# A minibinder against an Enteropneusta D-aminoacyl-tRNA deacylase 2-like protein

The target is D-aminoacyl-tRNA deacylase 2-like, from Enteropneusta.

Target sequence: MERDPTTHSSKLGSRARVVVQQCTAARVKSSVVAGDPVQFLEIKEGMVVYVCFLKECTKEVLSKIVRAVLYVRYLRAKDGKRVSVLELPGDVLIVPQSTLGGIRKKRHVSYNYNINKAEACELYREFVEMCRREVMSTEETTCHVRGGNYDNKYEDMHIETGRVGLMTHVLDF

Starting binder: MSDEIKVVRVEIEEDGEKKRYNVLVFLDEDGEIVEARNLFSEDEFDLEDLLKNATVLSESPSVRFD

The predicted pose of the binder on its target:
Amino acid sequence: MERDPTTHSSKLGSRARVVVQQCTAARVKSSVVAGDPVQFLEIKEGMVVYVCFLKECTKEVLSKIVRAVLYVRYLRAKDGKRVSVLELPGDVLIVPQSTLGGIRKKRHVSYNYNINKAEACELYREFVEMCRREVMSTEETTCHVRGGNYDNKYEDMHIETGRVGLMTHVLDF
Amino acid sequence: MSDEIKVVRVEIEEDGEKKRYNVLVFLDEDGEIVEARNLFSEDEFDLEDLLKNATVLSESPSVRFD
């Protein structure tokens, strides 16, 4: 139906929201259980991807997200041209962020449209795996996809953007 | 039509240190800010303080798919 990055905006029809932030380096602390030894998920140049699944999200939507994250030219190369993360080339750090699913209701924000936790965990696991498979299929050996589980504890995100001009984009599916 | 959310990267000086944040901003239909949160930690910003103290570092173009 739609592969076009420009669509009609319907806040009630949104199925997923993603934020991409270009970085020169990023890391986040991750643990399976609070109090477990901390592991760092870390990338150098590339992008940080925050993802939220809404109730209408399906596995078909995941394919759209994967392609948008990896192939659309959101990033700015050193020569100023727009490139995809694969063309940069760069790494991808994925973290879940349910706050992206907020829908404004008058003067407050409702999170009732987020998909339930069990489904979010499964969609997230599949999304990260799909990104990894897609990278491997493109023969791009320098792109690494870093991500943990949906319900890991994530703390202390650090993102270095270097000079001015690094990009942040909100993607709506 | 205005976007329902935006993300802006900002810099705020706190006690002589400059710190950078990705700020998730929720907008009403008139484009007025309803709520702003740290994108990662989800901590809410006081809107008056944010508008007074933050320097915007980058724009957040919206891209819609379907």

All structures and outcomes here are computed, not measured, and real binding may differ.

## The edge strand and the central sheet

The first mutant changes binder glutamate 59 to glycine and phenylalanine 65 to tryptophan. Glu59 has no steady partner, while Phe65, on the binder's edge strand, rests against target Ala68, Leu171 and Phe173. This mutant seems, in the prediction, to bind far less strongly than the parent sequence. It finds no reliable pose; tryptophan may be too bulky, or glycine may loosen its strand.

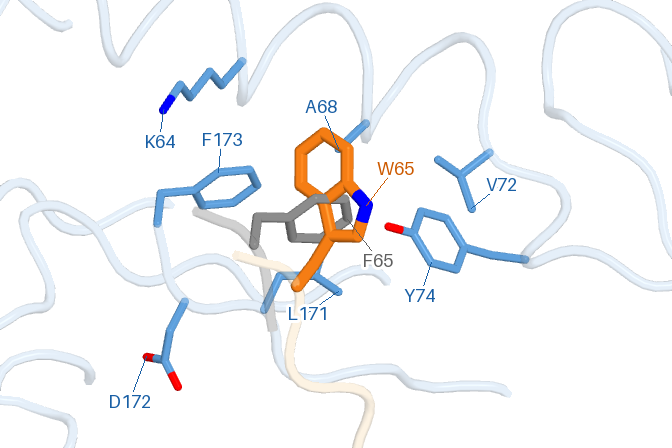
Phenylalanine 65 to tryptophan near target Ala68, Leu171 and Phe173, with the old side chain gray, the new one orange and the target blue. Each close-up shows one of several predicted models, with close polar atoms joined by dashes; the text follows the consensus of the predictions, so the two can differ.

Next come phenylalanine 26 to tyrosine and arginine 37 to phenylalanine, in the binder's sheet. Phe26 lies on target Thr99, Gly102 and Val109, and Arg37 grazes Thr99 and Tyr111. If both are applied, binding is expected to drop sharply. Again the placement is uncertain, perhaps from burying a hydroxyl or losing a polar side chain.

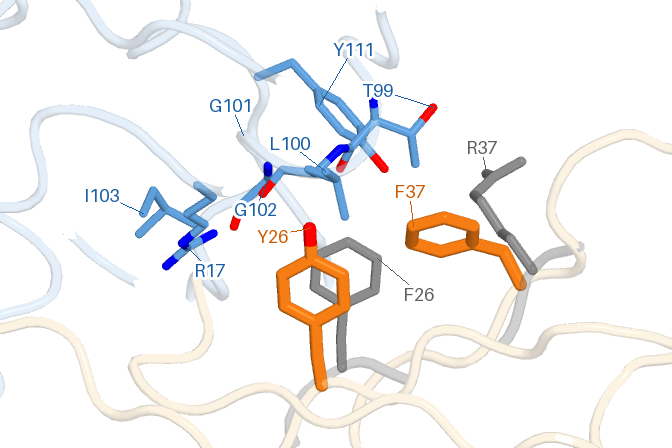
Phenylalanine 26 to tyrosine and arginine 37 to phenylalanine, overlaid on the parent pose near target Thr99, Gly102 and Tyr111.

Valine 34 to leucine alters a binder strand residue touching target Arg104, Arg107 and His108. With this replacement, the modelled interaction is reinforced. Leu34 reaches target Val109, and binder Asp3 and Leu27 gain backbone hydrogen bonds to Arg104, though some packing elsewhere is lost. The longer side chain probably fits this target loop better, and it joins the parent sequence.

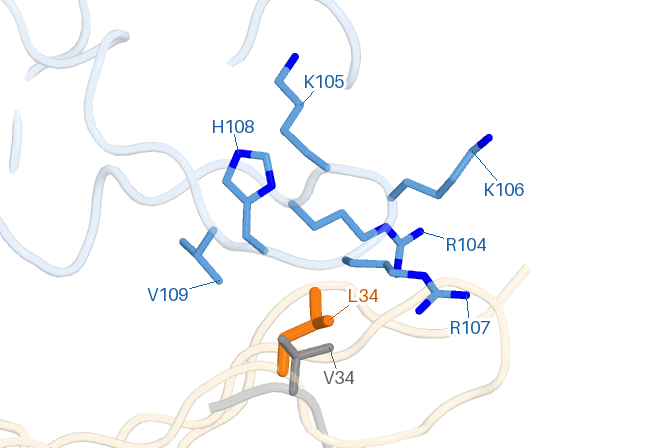
Valine 34 to leucine beside target Arg104, Arg107, His108 and Val109.

Asparagine 22 to glutamine and leucine 24 to tryptophan share a binder strand, where Asn22 hydrogen-bonds to target Gln21 and Leu24 sits on Thr99 and Leu100. Introducing them greatly decreases predicted affinity. Gln22 keeps the bond and Trp24 touches target Tyr50, Gln97 and Leu100, but binder Glu4 loses its salt bridge to Arg17. The large ring may shift the binder.

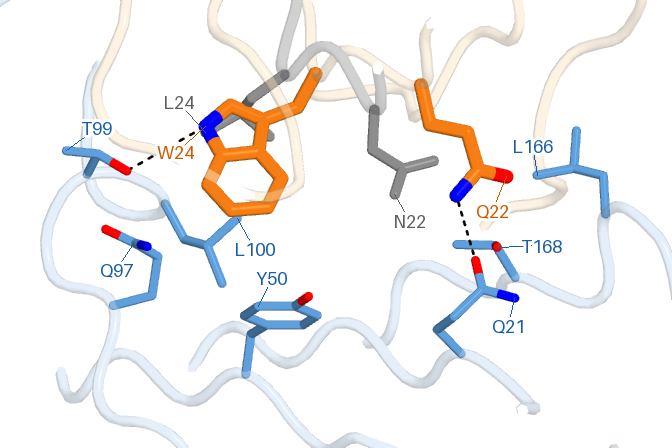
Leucine 24 to tryptophan and asparagine 22 to glutamine near target Gln21, Tyr50, Gln97 and Leu100.

## Around the target's Arg104 loop

The next mutant takes binder leucine 27 to arginine and the terminal aspartate 66 to asparagine. The old residues make backbone hydrogen bonds to target Arg104 and Lys64, respectively. When these enter the parent sequence, predicted binding improves, and both are kept. Both bonds persist, and binder Ile5, Ser58 and Val63 gain packing on target Leu100, Leu166 and Leu171. Neither replacement can be credited alone.

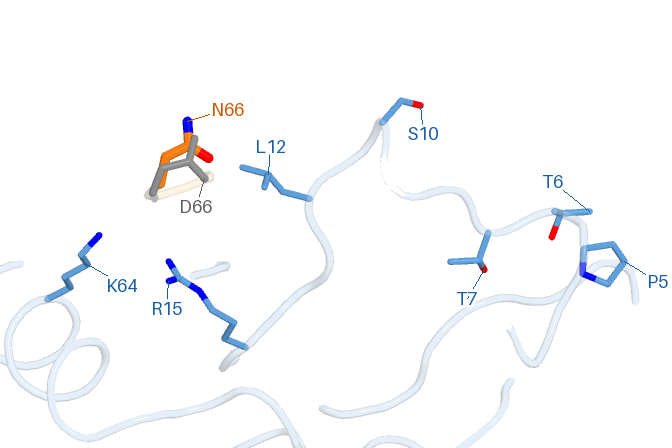
Aspartate 66 to asparagine near target Arg15 and Lys64.

Arginine 27 to leucine then restores the original residue at this backbone contact with target Arg104. The predicted interface is likely far worse than that of the parent sequence. No dependable pose emerges, although leucine served here alongside Asp66. The contacts do not explain this.

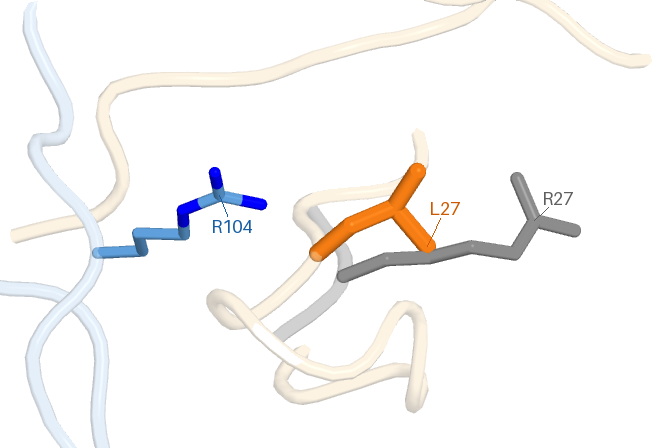
Arginine 27 to leucine, overlaid on the parent pose beside target Arg104.

## The central loop and strand pairing

Leucine 39 to proline comes with proline 61 to arginine. Binder Leu39, in a loop, covers target Val19 and Tyr50; Pro61, on the edge strand, touches His169 and pairs with the Val170 backbone. This mutant appears to bind much more weakly in the model. Arg61 adds a backbone bond to target Thr168, but Pro39 leaves Val19 and Tyr50, and binder Phe40 loses target Val28. That lost hydrophobic packing is the likelier cause.

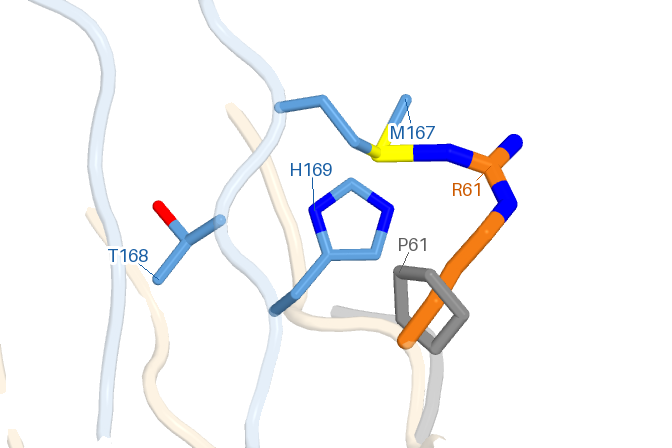
Proline 61 to arginine beside target Met167, Thr168 and His169.

Phenylalanine 26 to serine, alone, removes the binder ring lying on target Gly102 and Val109. If it is applied, predicted binding falls steeply. The binder has no convincing placement, suggesting that this patch needs a sizeable nonpolar face.

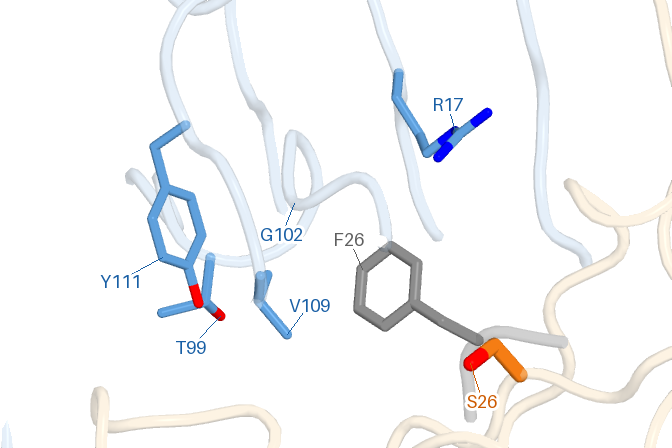
Phenylalanine 26 to serine near target Thr99, Gly102 and Val109.

Glutamate 42 to glycine is paired with proline 61 to isoleucine. Binder loop residue Glu42 leans on target Gln97 and Thr99, and Pro61 on His169. Owing to this pair, the computed interaction is strengthened, and both carry forward. Gly42 makes little contact, while Ile61 bonds to the backbones of target Thr168 and Val170. Unlike proline, isoleucine has an amide hydrogen to extend the strand pairing. Arginine made that bond too, however, and the glycine may contribute.

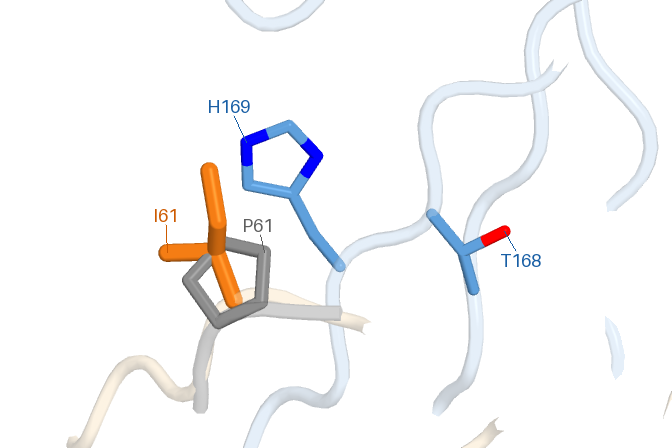
Proline 61 to isoleucine beside target Thr168 and His169.

Serine 58 to proline affects a binder strand residue that only brushes target Leu166. Introducing it cuts predicted affinity severely. Pro58 has no steady contact, and the distant binder Ser2 and Glu4 lose bonds to target Arg104 and Arg17. Proline may distort the strand, with effects across the sheet.

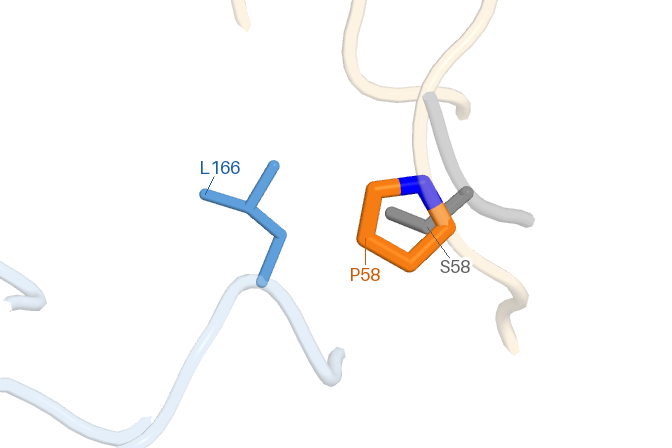
Serine 58 to proline near target Leu166.

## The rim and the chain ends

Arginine 9 to lysine and glutamate 29 to tyrosine involve a binder strand residue resting on target Leu166 and a loop residue skimming Arg104. When both are introduced, modelled binding holds steady, and the parent sequence stays. Lys9 still meets Leu166, presumably through its similar aliphatic stem, and Tyr29 lies against Arg104 without evident benefit.

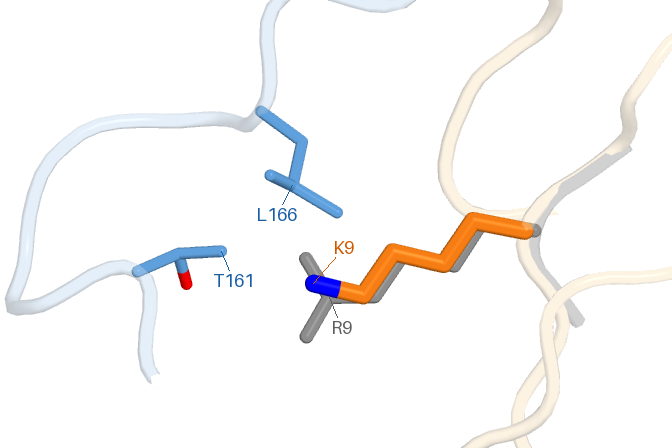
Arginine 9 to lysine near target Thr161 and Leu166.

Aspartate 3 to glutamate lengthens a binder loop residue that hardly reaches target Arg104. The computed interface is likely as good as the parent's, and the replacement is not kept. Glu3 is just as peripheral and has the same charge.

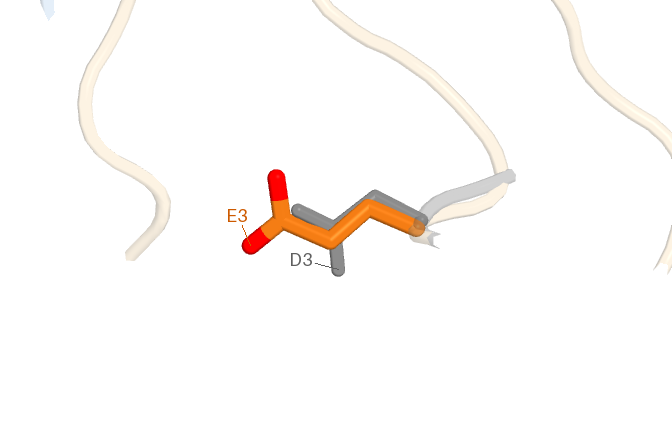
Aspartate 3 to glutamate, with no target residue close enough to draw.

Serine 60 to histidine accompanies phenylalanine 65 to isoleucine. Binder Ser60 touches target Thr168, while Phe65 now spans Ala68, Val72, Leu171 and Phe173. The mutant looks far weaker than the parent sequence in the prediction. His60 adds contact with target Val170, but Ile65 retains only Phe173 and loses the backbone bond to Asp172. An underfilled pocket is plausible, though histidine may share the blame.

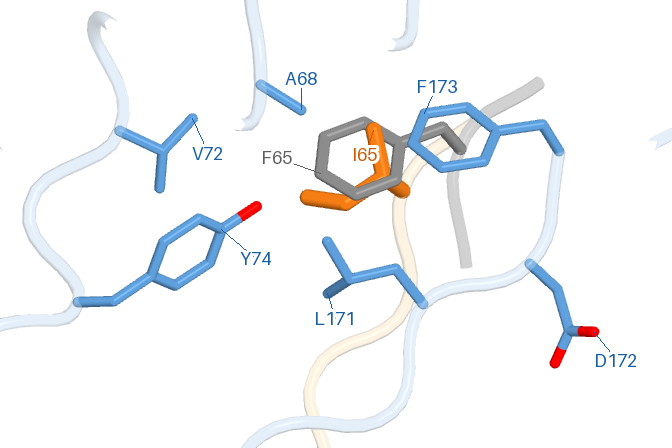
Phenylalanine 65 to isoleucine near target Ala68, Val72, Leu171 and Phe173.

Arginine 27 to asparagine and arginine 64 to threonine remove two binder charges. Arg27 has its backbone bond to target Arg104, and Arg64 a salt bridge to Asp172. If both are applied, binding is expected to stay flat, so the parent stands. Asn27 keeps the bond and Thr64 scarcely meets Asp172, suggesting that neither charge is essential.

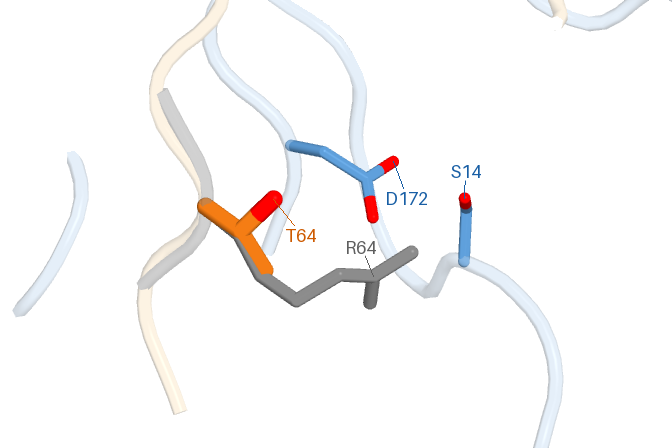
Arginine 64 to threonine near target Ser14 and Asp172.

Aspartate 28 to serine alters another binder backbone partner of target Arg104. The predicted interaction is undisturbed by it, and Asp28 stays. Serine makes the same bond, which presumably depends little on the side chain.

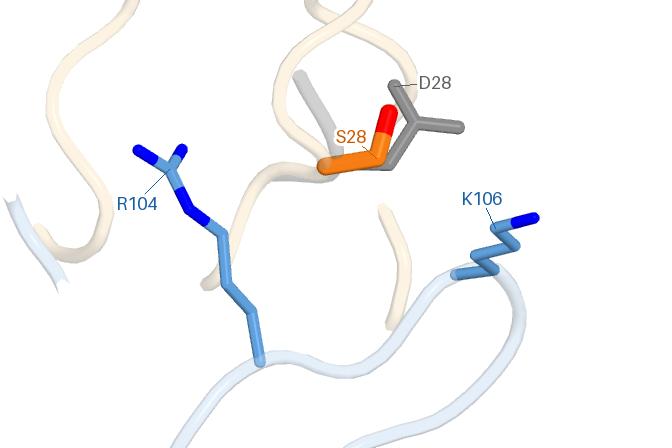
Aspartate 28 to serine near target Arg104 and Lys106.

## The hydrophobic floor

Serine 2 to proline comes with leucine 39 to isoleucine. Binder Ser2 has a backbone bond to target Arg104, and Leu39 covers Val19 and Tyr50. Introducing them leaves predicted affinity about unchanged, and neither is retained. Those contacts all survive, probably because isoleucine supplies the nonpolar reach that proline lacked at 39.

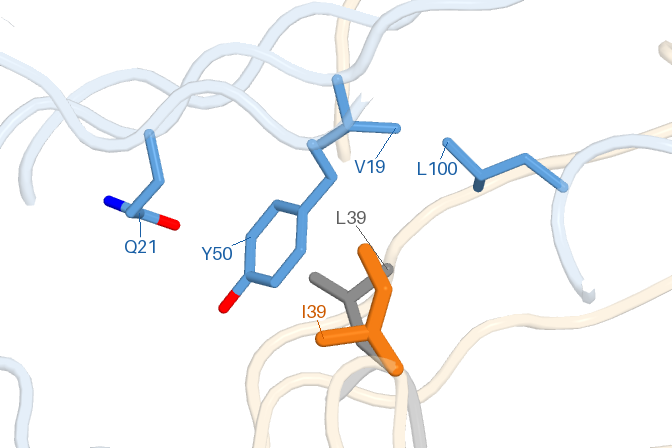
Leucine 39 to isoleucine near target Val19 and Tyr50.

Isoleucine 5 to glutamate is combined with serine 60 to leucine. Binder Ile5, on the first strand, lies against target Arg17 and Leu100, and Ser60 against Thr168. When these enter the parent sequence, computed binding declines sharply. No trustworthy pose remains; a charge against Leu100 or crowding at 60 could be responsible.

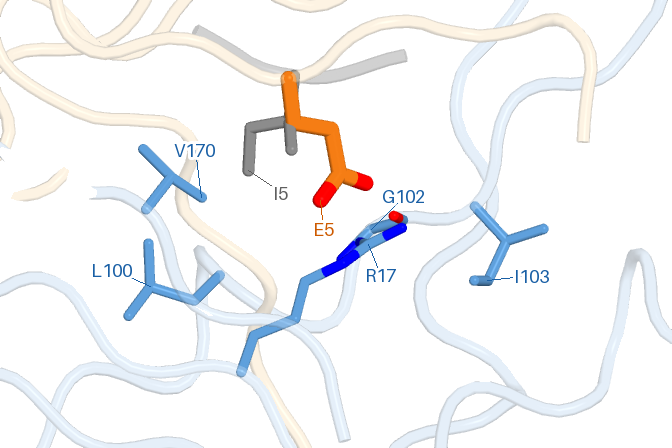
Isoleucine 5 to glutamate, overlaid on the parent pose near target Arg17 and Leu100.

## What the target asks of a binder

The best design carries Arg27, Leu34, Gly42, Ile61 and Asn66. It has a confidently modelled interface and is predicted to bind far better than the start.

Final binder: MSDEIKVVRVEIEEDGEKKRYNVLVFRDEDGEILEARNLFSGDEFDLEDLLKNATVLSESISVRFN

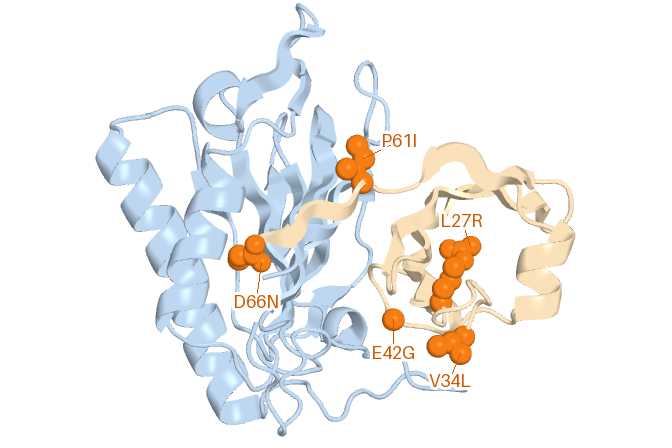
The final complex, with the target pale blue, the binder pale orange and side chains that differ from the start as orange spheres.

The predictions favor an edge strand, binder 61 to 65, paired with target Thr168 to Asp172, with isoleucine at 61 and phenylalanine at 65. They favor nonpolar packing from binder Phe26 and Leu34 around target Val109, Ile5 and Leu24 on Leu100, and leucine or isoleucine at 39 on Val19 and Tyr50. Binder Phe40, never varied, sits against target Val28, Tyr50 and Tyr154.

Target Arg104 is held largely through backbone bonds, and binder positions 2, 3, 9, 28, 29 and 64 tolerate the replacements tried. Position 27 accepts arginine or asparagine, while leucine depends on context.

The clearest things to avoid in the binder are serine at 26 and proline at 58. Tyrosine at 26, tryptophan at 24, proline at 39, glutamate at 5, larger residues at 60 and tryptophan or isoleucine at 65 are also suspect, though each was tested only in a pair.